# Fitting an antibody Fv to a HicB family antitoxin

A glutamate held between two arginines of the starting antibody was the most distinctive residue of this site. It belonged to an acidic helix of the target, a bacterial HicB family antitoxin from a type II toxin-antitoxin system. All structures and binding effects here came from calculation, not experiment.

Target sequence: MKREFMVYIQWDAESKMFIGTVPALPAAHSYAPTIELLRENIKEAIELVLEDHGESYEDMPTFISLESISIAG

Starting Fv: VH: EVQLQQSGAELVRAGSSVKMSCKASGYSFTRSRMNWVKQRPGQGLEWIGYIRPSLDEAKYNEKFKGKTTLTVDKSSSTAYMQLRSLTSEDSAVYFCARILIGTGPMALDYWGQGTTLTVSS VL: DISMTQGTSSLSARLGDRVTISCRASQDVYGALNWYQQKPDGTVSLLIYYASNLHSGVPSRFSGSGSGTDYSLTISTLEQEDIATYFCQQILDYPWTFGGGTKLEIK

This is the structural model for those sequences.
Amino acid sequence: MKREFMVYIQWDAESKMFIGTVPALPAAHSYAPTIELLRENIKEAIELVLEDHGESYEDMPTFISLESISIAG
Amino acid sequence: EVQLQQSGAELVRAGSSVKMSCKASGYSFTRSRMNWVKQRPGQGLEWIGYIRPSLDEAKYNEKFKGKTTLTVDKSSSTAYMQLRSLTSEDSAVYFCARILIGTGPMALDYWGQGTTLTVSS
Amino acid sequence: DISMTQGTSSLSARLGDRVTISCRASQDVYGALNWYQQKPDGTVSLLIYYASNLHSGVPSRFSGSGSGTDYSLTISTLEQEDIATYFCQQILDYPWTFGGGTKLEIK
């Protein structure tokens, strides 16, 4: 089972919270007013998803990159 | 409906130990942290610690390390707190309260009714 | 440890008043702050999480605000059922700590 997971972190100005999602484990997500608290929340969310579905994630896609793609605007 | 049902009031001697319980229902017990909070009469609240049932891992406020042991029984959805070497300072109401992992904020969103502990000399 | 101070331990107000309860942290807590209500019978409930977010089922007359070290709980129109003690709690750093509470009474 993989021990490191990439977390995509965004700031939401309306709620004044950081939002974390885990591309490899879409069911794992959380929010918190600080990045440090978010890391704690996300770690627990990941652990819970793996406990519920651990065998289902044996063939997870490998992370390669996050990229920006420009469009007209 | 989420419910946290705590064990009844305890009257115990100084120097002894006590173990109180918090039975959870209405949600998945393993999807939470179970916290414990102390309230002495006329005083504020003190966070004792929490336990994660899924991992059987506890985190303690340093003030309560050595005094307390947090455990769980997953099969009965029950959290336990043991207090040892009791003194009059341990006379208080003790609450269990949950934090829901994953979809909830880091907040104690449901509380038990409290267990009153009286320590006699 | 982060200490939390509620400067007013007891507050009296009339029904219908706007009431504000203050909470100060010994350092910035960046909105990592929750509010709880303890009714006279001892029952405790969550009101506000992360400084300003209303917990499900809490009446809209309750609101939270603040930043940095200074936070407030406001009841826009005081009702009889709001007789209680109100506690703030910081969750920025362990050990988590509560304010000393503000007992709210109707005069």

HC and LC mark the antibody's heavy and light chains, each numbered sequentially rather than by an antibody scheme. Residues without either prefix are the target's.

The glutamate was E44, and its partners were HC R33 and HC R52. The site extended along the helix from E36 to D52 and took in M17 and the strand and loop from S30 to T34. Each step was compared with the baseline, the best design up to that point.

## 1. HC R31I, LC Y30H and LC Y50M

HC R31 in CDR-H1 lay against L48 and formed a salt bridge with D52, while LC Y30 in CDR-L1 touched T34. LC Y50 in CDR-L2 covered M17, Y31, A32, P33 and L37, and hydrogen-bonded to N41 and the Y31 backbone.

Predicted binding was essentially unchanged, and the baseline stayed. The isoleucine kept only L48, the histidine had no stable partner, and the methionine reached just M17 and P33. HC R33 also lost E40. New contacts from HC G104 to Y31, and from HC M106 to Y31 and A32, may have compensated.

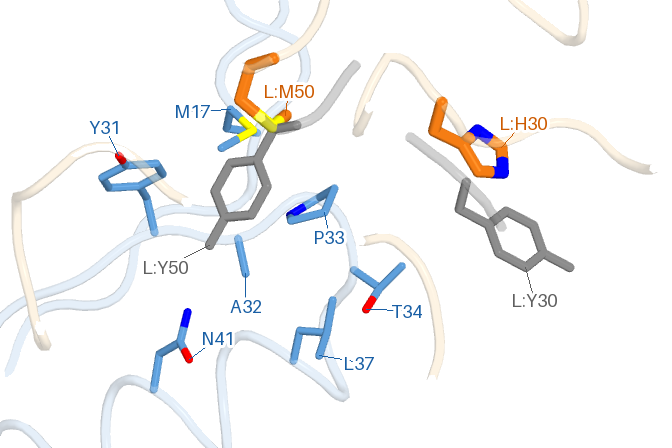
LC Y50M and LC Y30H are shown with old side chains in gray, new ones in orange, and target residues including M17, Y31, T34 and N41 in blue. Throughout, dashed lines are the polar contacts of just the one model drawn; the discussion ignores those that don't recur across predictions.

## 2. LC Y49K

This framework tyrosine only grazed M17 and Y31. The substitution was predicted to be tolerated but brought no clear gain, so it was not kept. The lysine made no lasting contact, although the HC G104 backbone picked up a hydrogen bond to N41. The tyrosine had probably contributed little.

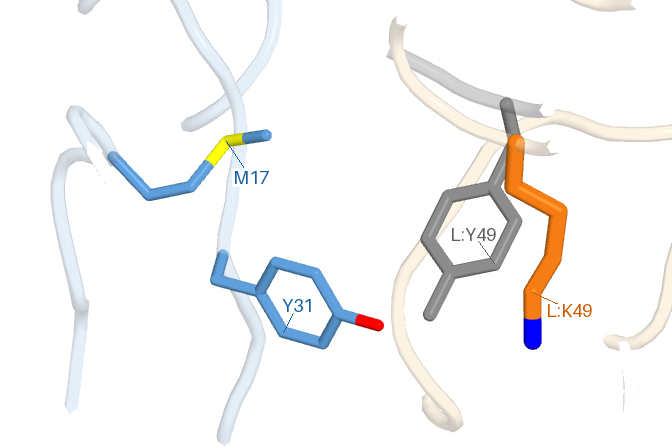
LC Y49K is shown beside M17 and Y31.

## 3. HC P105K

HC P105 in CDR-H3 made marginal contact with Y31. With lysine there, predicted binding was improved, and the variant became the baseline.

The lysine also only brushed Y31. The neighboring HC G104 gained a backbone hydrogen bond to N41, while LC Y50 lost its bond to the Y31 backbone. The N41 bond had appeared in step 2 without benefit, so a freer loop or added positive charge near an acidic target may be the better explanation.

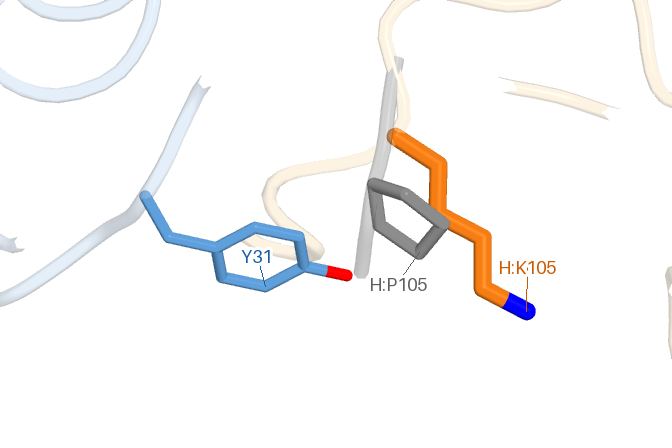
HC P105K is shown next to Y31.

## 4. HC L100E and LC Y30G

HC L100 in CDR-H3 had no regular target partner, and LC Y30 rested on T34. The pair scored above the baseline, and both substitutions were carried forward.

HC E100 likewise stayed clear of the target, and LC G30 skimmed P33 and T34. LC L92 now packed against T34, while LC Y50 let go of A32. Removing the ring plausibly made room for CDR-L3, though neither substitution was tried alone.

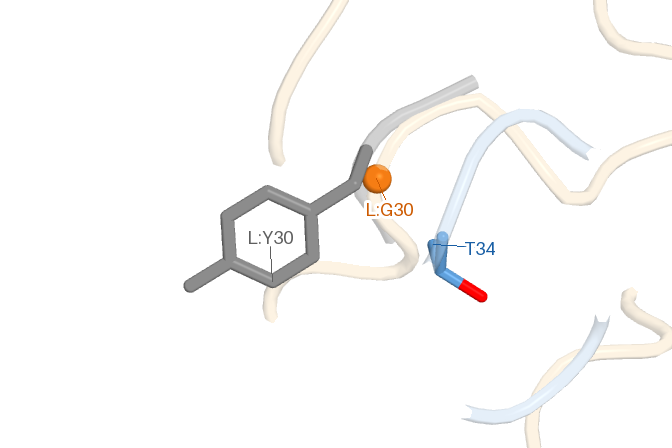
LC Y30G is shown beside T34.

## 5. HC K105N and HC M106L

In CDR-H3, HC K105 lightly touched Y31, and HC M106 lay across L37 and E40. The calculation disfavored this pair, and it was dropped.

The asparagine hydrogen-bonded to Y31, but the leucine hardly reached L37 and N41. LC Y50 regained A32, yet both it and LC I91 lost L37. Branched leucine may have fitted around L37 less well than flexible methionine, though losing the lysine's charge could also have mattered.

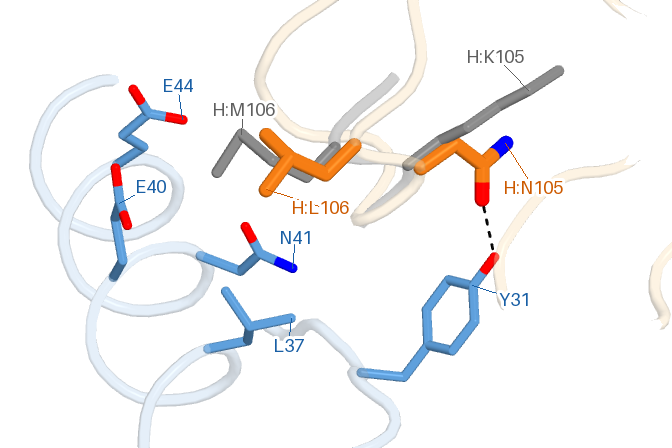
HC M106L and HC K105N are shown with Y31, L37, E40, N41 and E44.

## 6. HC R33N, HC S54Q and HC G104S

HC R33 in CDR-H1 formed salt bridges with E40 and E44. HC S54 in CDR-H2 just reached E51, and HC G104 bonded to N41 through its backbone. By the model, the variant was far less likely to bind, and it was discarded.

The pose shifted, leaving the asparagine without a steady partner. The glutamine lay along E44, E47 and L48 and hydrogen-bonded to E51, while the serine touched Y31. HC R52 traded E47 for E40, which HC Y50 also bonded to. Losing the arginine between two glutamates was a likely cause, and the new contacts did not make up the deficit.

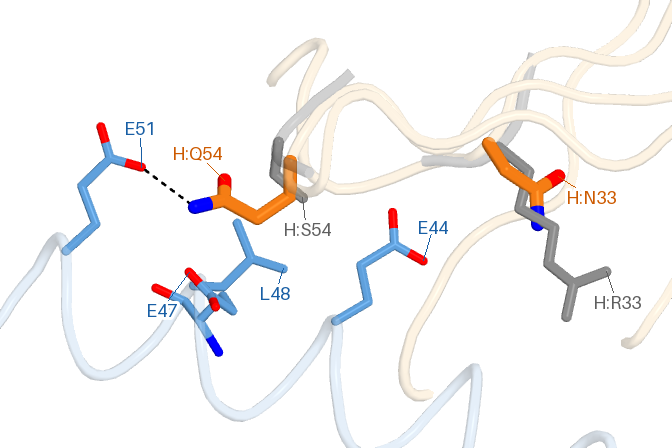
HC S54Q and HC R33N are shown near E44, E47, L48 and E51, with the old binder laid onto the new pose.

## 7. HC L55V, HC G102R and LC Y94I

HC L55 in CDR-H2 had no consistent contact, and HC G102 in CDR-H3 grazed L48. LC Y94 in CDR-L3 both packed against and hydrogen-bonded to E40.

Predicted binding was sharply reduced, so the baseline stood. The model could not place the antibody reliably, leaving no contacts to interpret. Isoleucine cannot replace the tyrosine hydroxyl, and arginine might have crowded L48, but both explanations are conjecture.

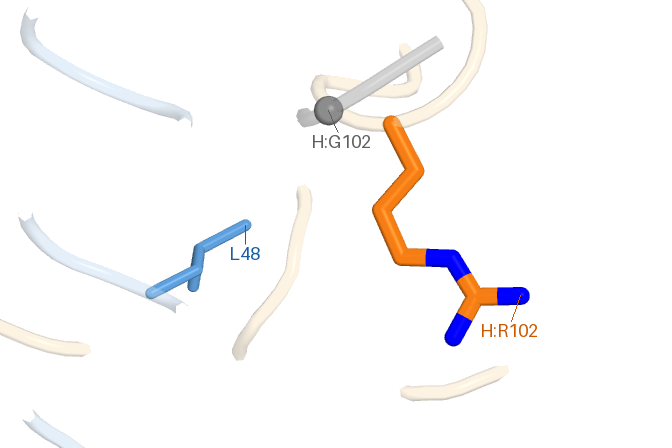
HC G102R is shown near L48.

## 8. HC E57T, LC L92Q and LC D93G

Neither HC E57 in CDR-H2 nor LC D93 in CDR-L3 engaged the target, whereas LC L92 sat against T34. The combination was predicted to be advantageous and became the new baseline.

LC Q92 kept the packing and added hydrogen bonds to T34 and E36, as suits an amide facing a hydroxyl and a carboxylate. The other two positions remained out of contact, but removing their negative charges may have eased repulsion from the acidic target. The three contributions could not be separated.

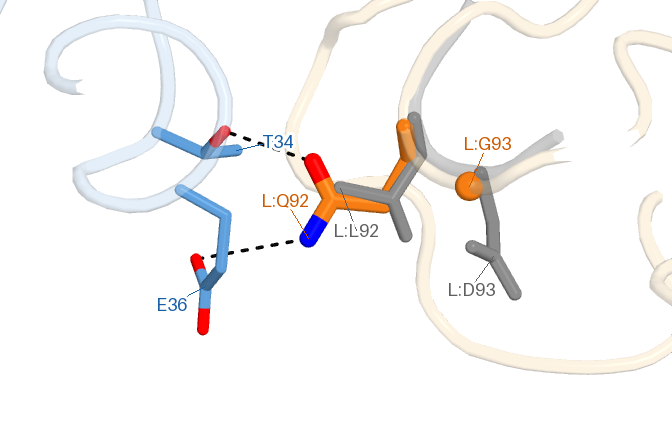
LC L92Q and LC D93G are shown with T34 and E36.

## 9. HC R31K, HC E100P and LC G30K

HC R31 contacted L48 and D52, HC E100 had no stable contact, and LC G30 skimmed P33 and T34. This variant scored below the baseline and was set aside.

HC K31 preserved both of the arginine's interactions, and the proline made none. LC K30 settled onto T34 and LC Y50 regained A32, but LC Q92 lost its hold on T34 and E36. That suggested competition between the two light-chain loops for T34.

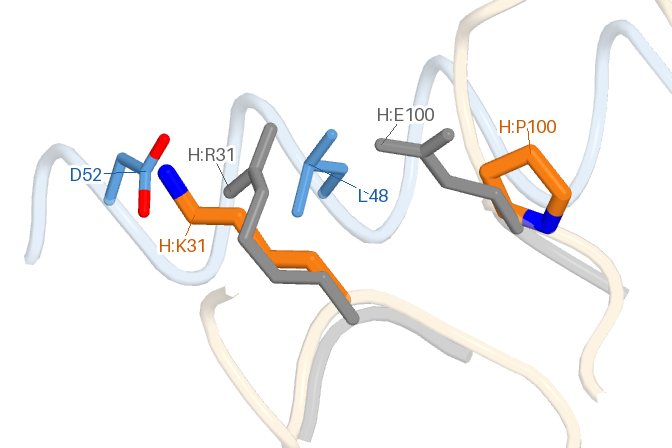
HC R31K and HC E100P are shown with L48 and D52.

## 10. LC G30V

Here the glycine bordering P33 and T34 was changed alone. Predicted binding was reduced, and glycine was retained.

The pattern of step 9 recurred: the valine packed against T34, LC Y50 recovered A32, and LC Q92 lost its packing and both hydrogen bonds. Even a modest side chain at LC position 30 apparently displaced a more useful partner.

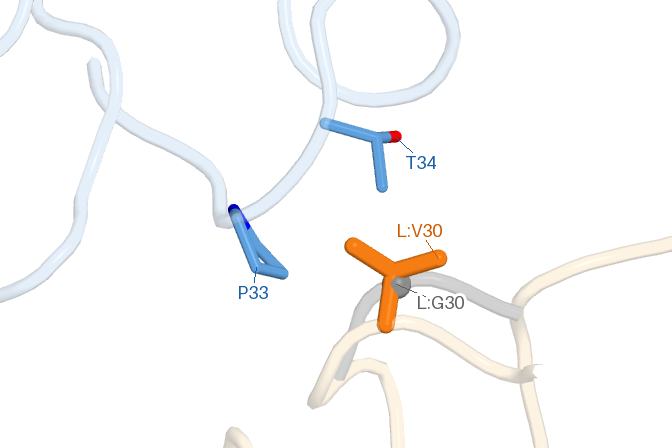
LC G30V is shown beside P33 and T34.

## 11. HC R33D, HC G104Y and LC Y50K

HC R33 paired with E40 and E44, and the HC G104 backbone bonded to N41. LC Y50 also bonded to N41 while covering M17, Y31, P33 and L37.

The calculation strongly disfavored the set, which was rejected, and no dependable pose emerged. Aspartate facing two glutamates would be expected to repel them. A bulky ring in place of glycine and a charge on the largely nonpolar patch could have added to the problem.

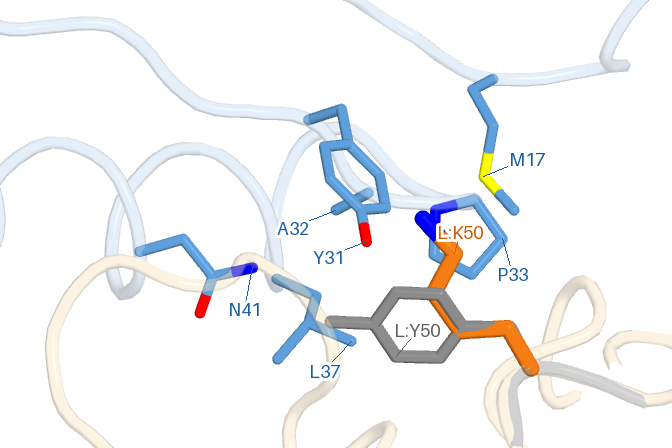
LC Y50K is shown near M17, Y31, P33, L37 and N41, with the variant laid onto the earlier design's pose.

## 12. HC R31G, HC G104P and LC Y94M

The original residues contacted L48 and D52, N41, and E40, respectively. Replacing them was predicted to be severely damaging, and the baseline was kept.

The binding position was too uncertain to read. Chemically, glycine offers no charge, proline has no backbone NH and restricts the loop, and methionine lacks a hydroxyl. Any of these might have contributed.

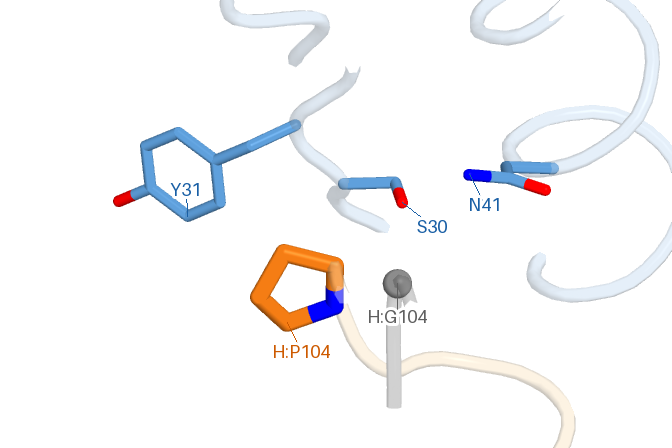
HC G104P is shown with S30, Y31 and N41.

## 13. HC R33E, LC G30N and LC G31P

HC R33 bridged E40 and E44. In CDR-L1, LC G30 lay at the edge of P33 and T34, and LC G31 grazed P33.

The variant scored far below the baseline and was abandoned, with no credible pose. Charge reversal at HC position 33 was again a suspect, although replacing two adjacent glycines could also have distorted CDR-L1.

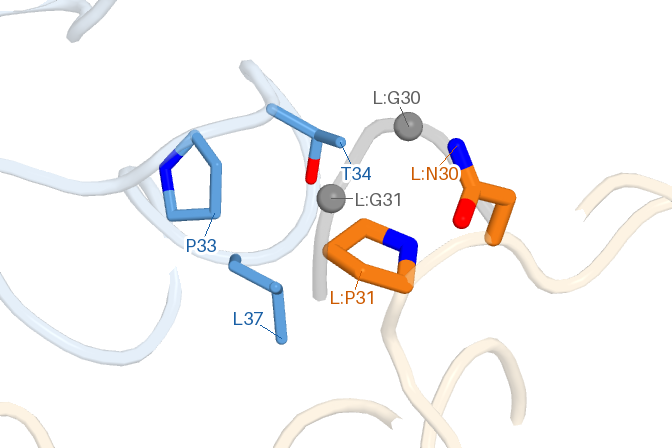
LC G31P and LC G30N are shown near P33, T34 and L37.

## 14. LC G30I, LC Y50F and LC I91F

LC G30 bordered P33 and T34, LC Y50 spanned the patch from M17 to L37 and bonded to N41, and LC I91 in CDR-L3 touched L37.

The model rated this design much less likely to bind and found no convincing placement, so it was not adopted. Crowding near T34 and L37 was plausible. The missing hydroxyl was a weaker explanation by itself, since methionine at LC position 50 had been tolerated within step 1.

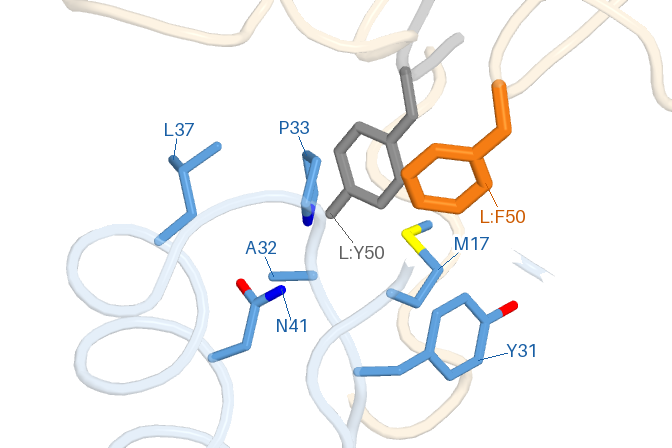
LC Y50F is shown with M17, Y31, A32, P33, L37 and N41.

## 15. HC R52K, HC G104S and LC N53S

HC R52 in CDR-H2 lay against E44 and formed salt bridges with E44 and E47. HC G104 bonded to N41, and LC N53 in CDR-L2 brushed M17. Predicted binding was reduced, leaving the baseline in place.

The lysine kept both salt bridges, and LC S53 still brushed M17. HC S104 retained the N41 bond and added packing and hydrogen bonds with S30 and Y31. These contacts did not explain the decline.

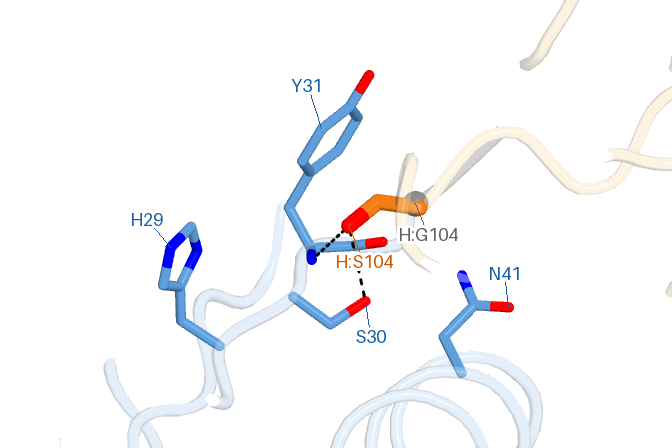
HC G104S is shown with H29, S30, Y31 and N41.

## 16. HC S54L, HC I101L and LC Y94F

HC S54 grazed E51, HC I101 in CDR-H3 packed against E44 and L48, and LC Y94 held E40. The calculation heavily disfavored these substitutions, and none was kept.

HC L54 gained packing on E51, and the HC T103 backbone bonded to Y31. However, HC L101 scarcely met E44 and L48, and LC F94 lost the hydrogen bond and most of the contact with E40. Two conservative-looking changes seemed to have loosened the fit to the helix.

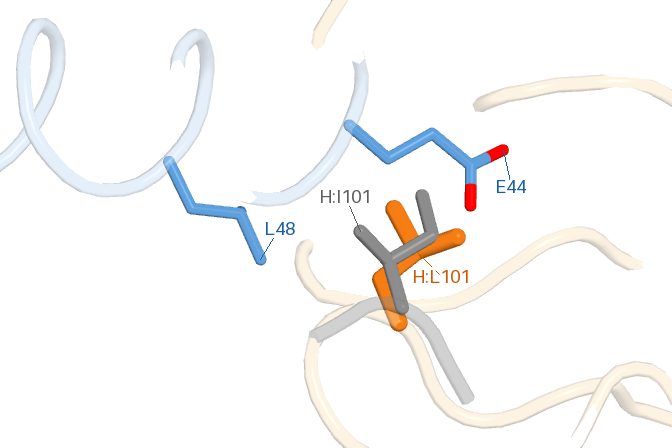
HC I101L is shown beside E44 and L48.

## 17. HC R31M and LC Q92D

HC R31 contacted L48 and D52, while LC Q92 packed against T34 and hydrogen-bonded to T34 and E36. Predicted binding was greatly reduced, and the baseline held.

The methionine kept L48 but could not pair with D52. The aspartate retained only a hydrogen bond to T34, being shorter than glutamine and charged like E36. The D52 bridge had been lost without net penalty in step 1, which pointed toward the aspartate without isolating it.

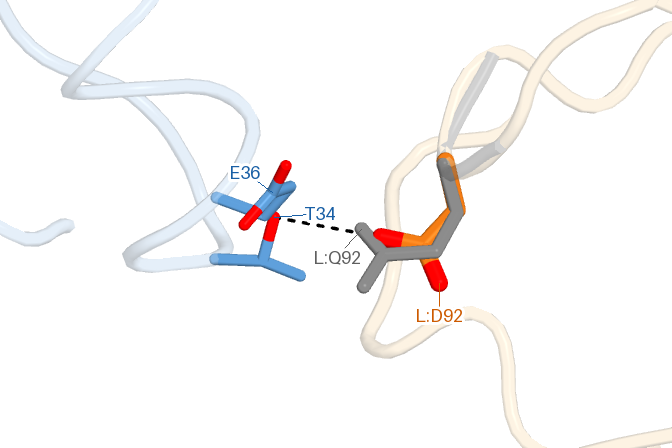
LC Q92D is shown with T34 and E36.

## What this target wants from a binder

The best design came from step 8 and carried HC E57T, HC L100E, HC P105K, LC Y30G, LC L92Q and LC D93G. Its predicted binding was much improved over the start, with moderate confidence in the modelled interface.

Final Fv: VH: EVQLQQSGAELVRAGSSVKMSCKASGYSFTRSRMNWVKQRPGQGLEWIGYIRPSLDTAKYNEKFKGKTTLTVDKSSSTAYMQLRSLTSEDSAVYFCARIEIGTGKMALDYWGQGTTLTVSS VL: DISMTQGTSSLSARLGDRVTISCRASQDVGGALNWYQQKPDGTVSLLIYYASNLHSGVPSRFSGSGSGTDYSLTISTLEQEDIATYFCQQIQGYPWTFGGGTKLEIK

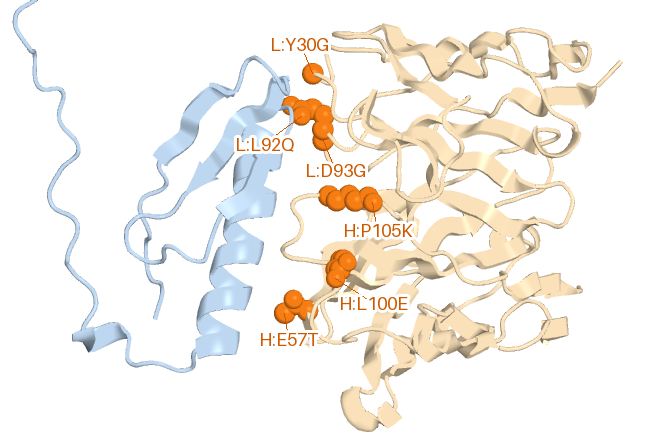
The final complex is shown with the target in pale blue, the binder in pale orange, and side chains that differ from the start as orange spheres.

The predictions favored positive side chains along the acidic helix: HC R33 for E40 and E44, HC R52 for E44 and E47, and, less decisively, HC R31 for D52. They favored close nonpolar packing from HC I101 on E44 and L48, and from HC M106 and LC I91 on L37, with LC Y50 covering the adjoining patch. The preferred polar partners were the LC Y94 hydroxyl for E40, the HC G104 backbone for N41, and the neutral amide of LC Q92 for T34 and E36. Glycine at LC position 30 appeared to leave that amide room, and lysine was favored over proline at HC position 105.

The calculations argued against acids facing the target's glutamates, against side chains at LC position 30 once LC Q92 was present, and against replacing HC R33, HC G104 or LC Y94. Most of that evidence came from combined substitutions, and only HC P105K and LC G30V changed the prediction when tried alone. Extra contacts often accompanied poorer predicted binding, particularly when they came at the expense of established ones.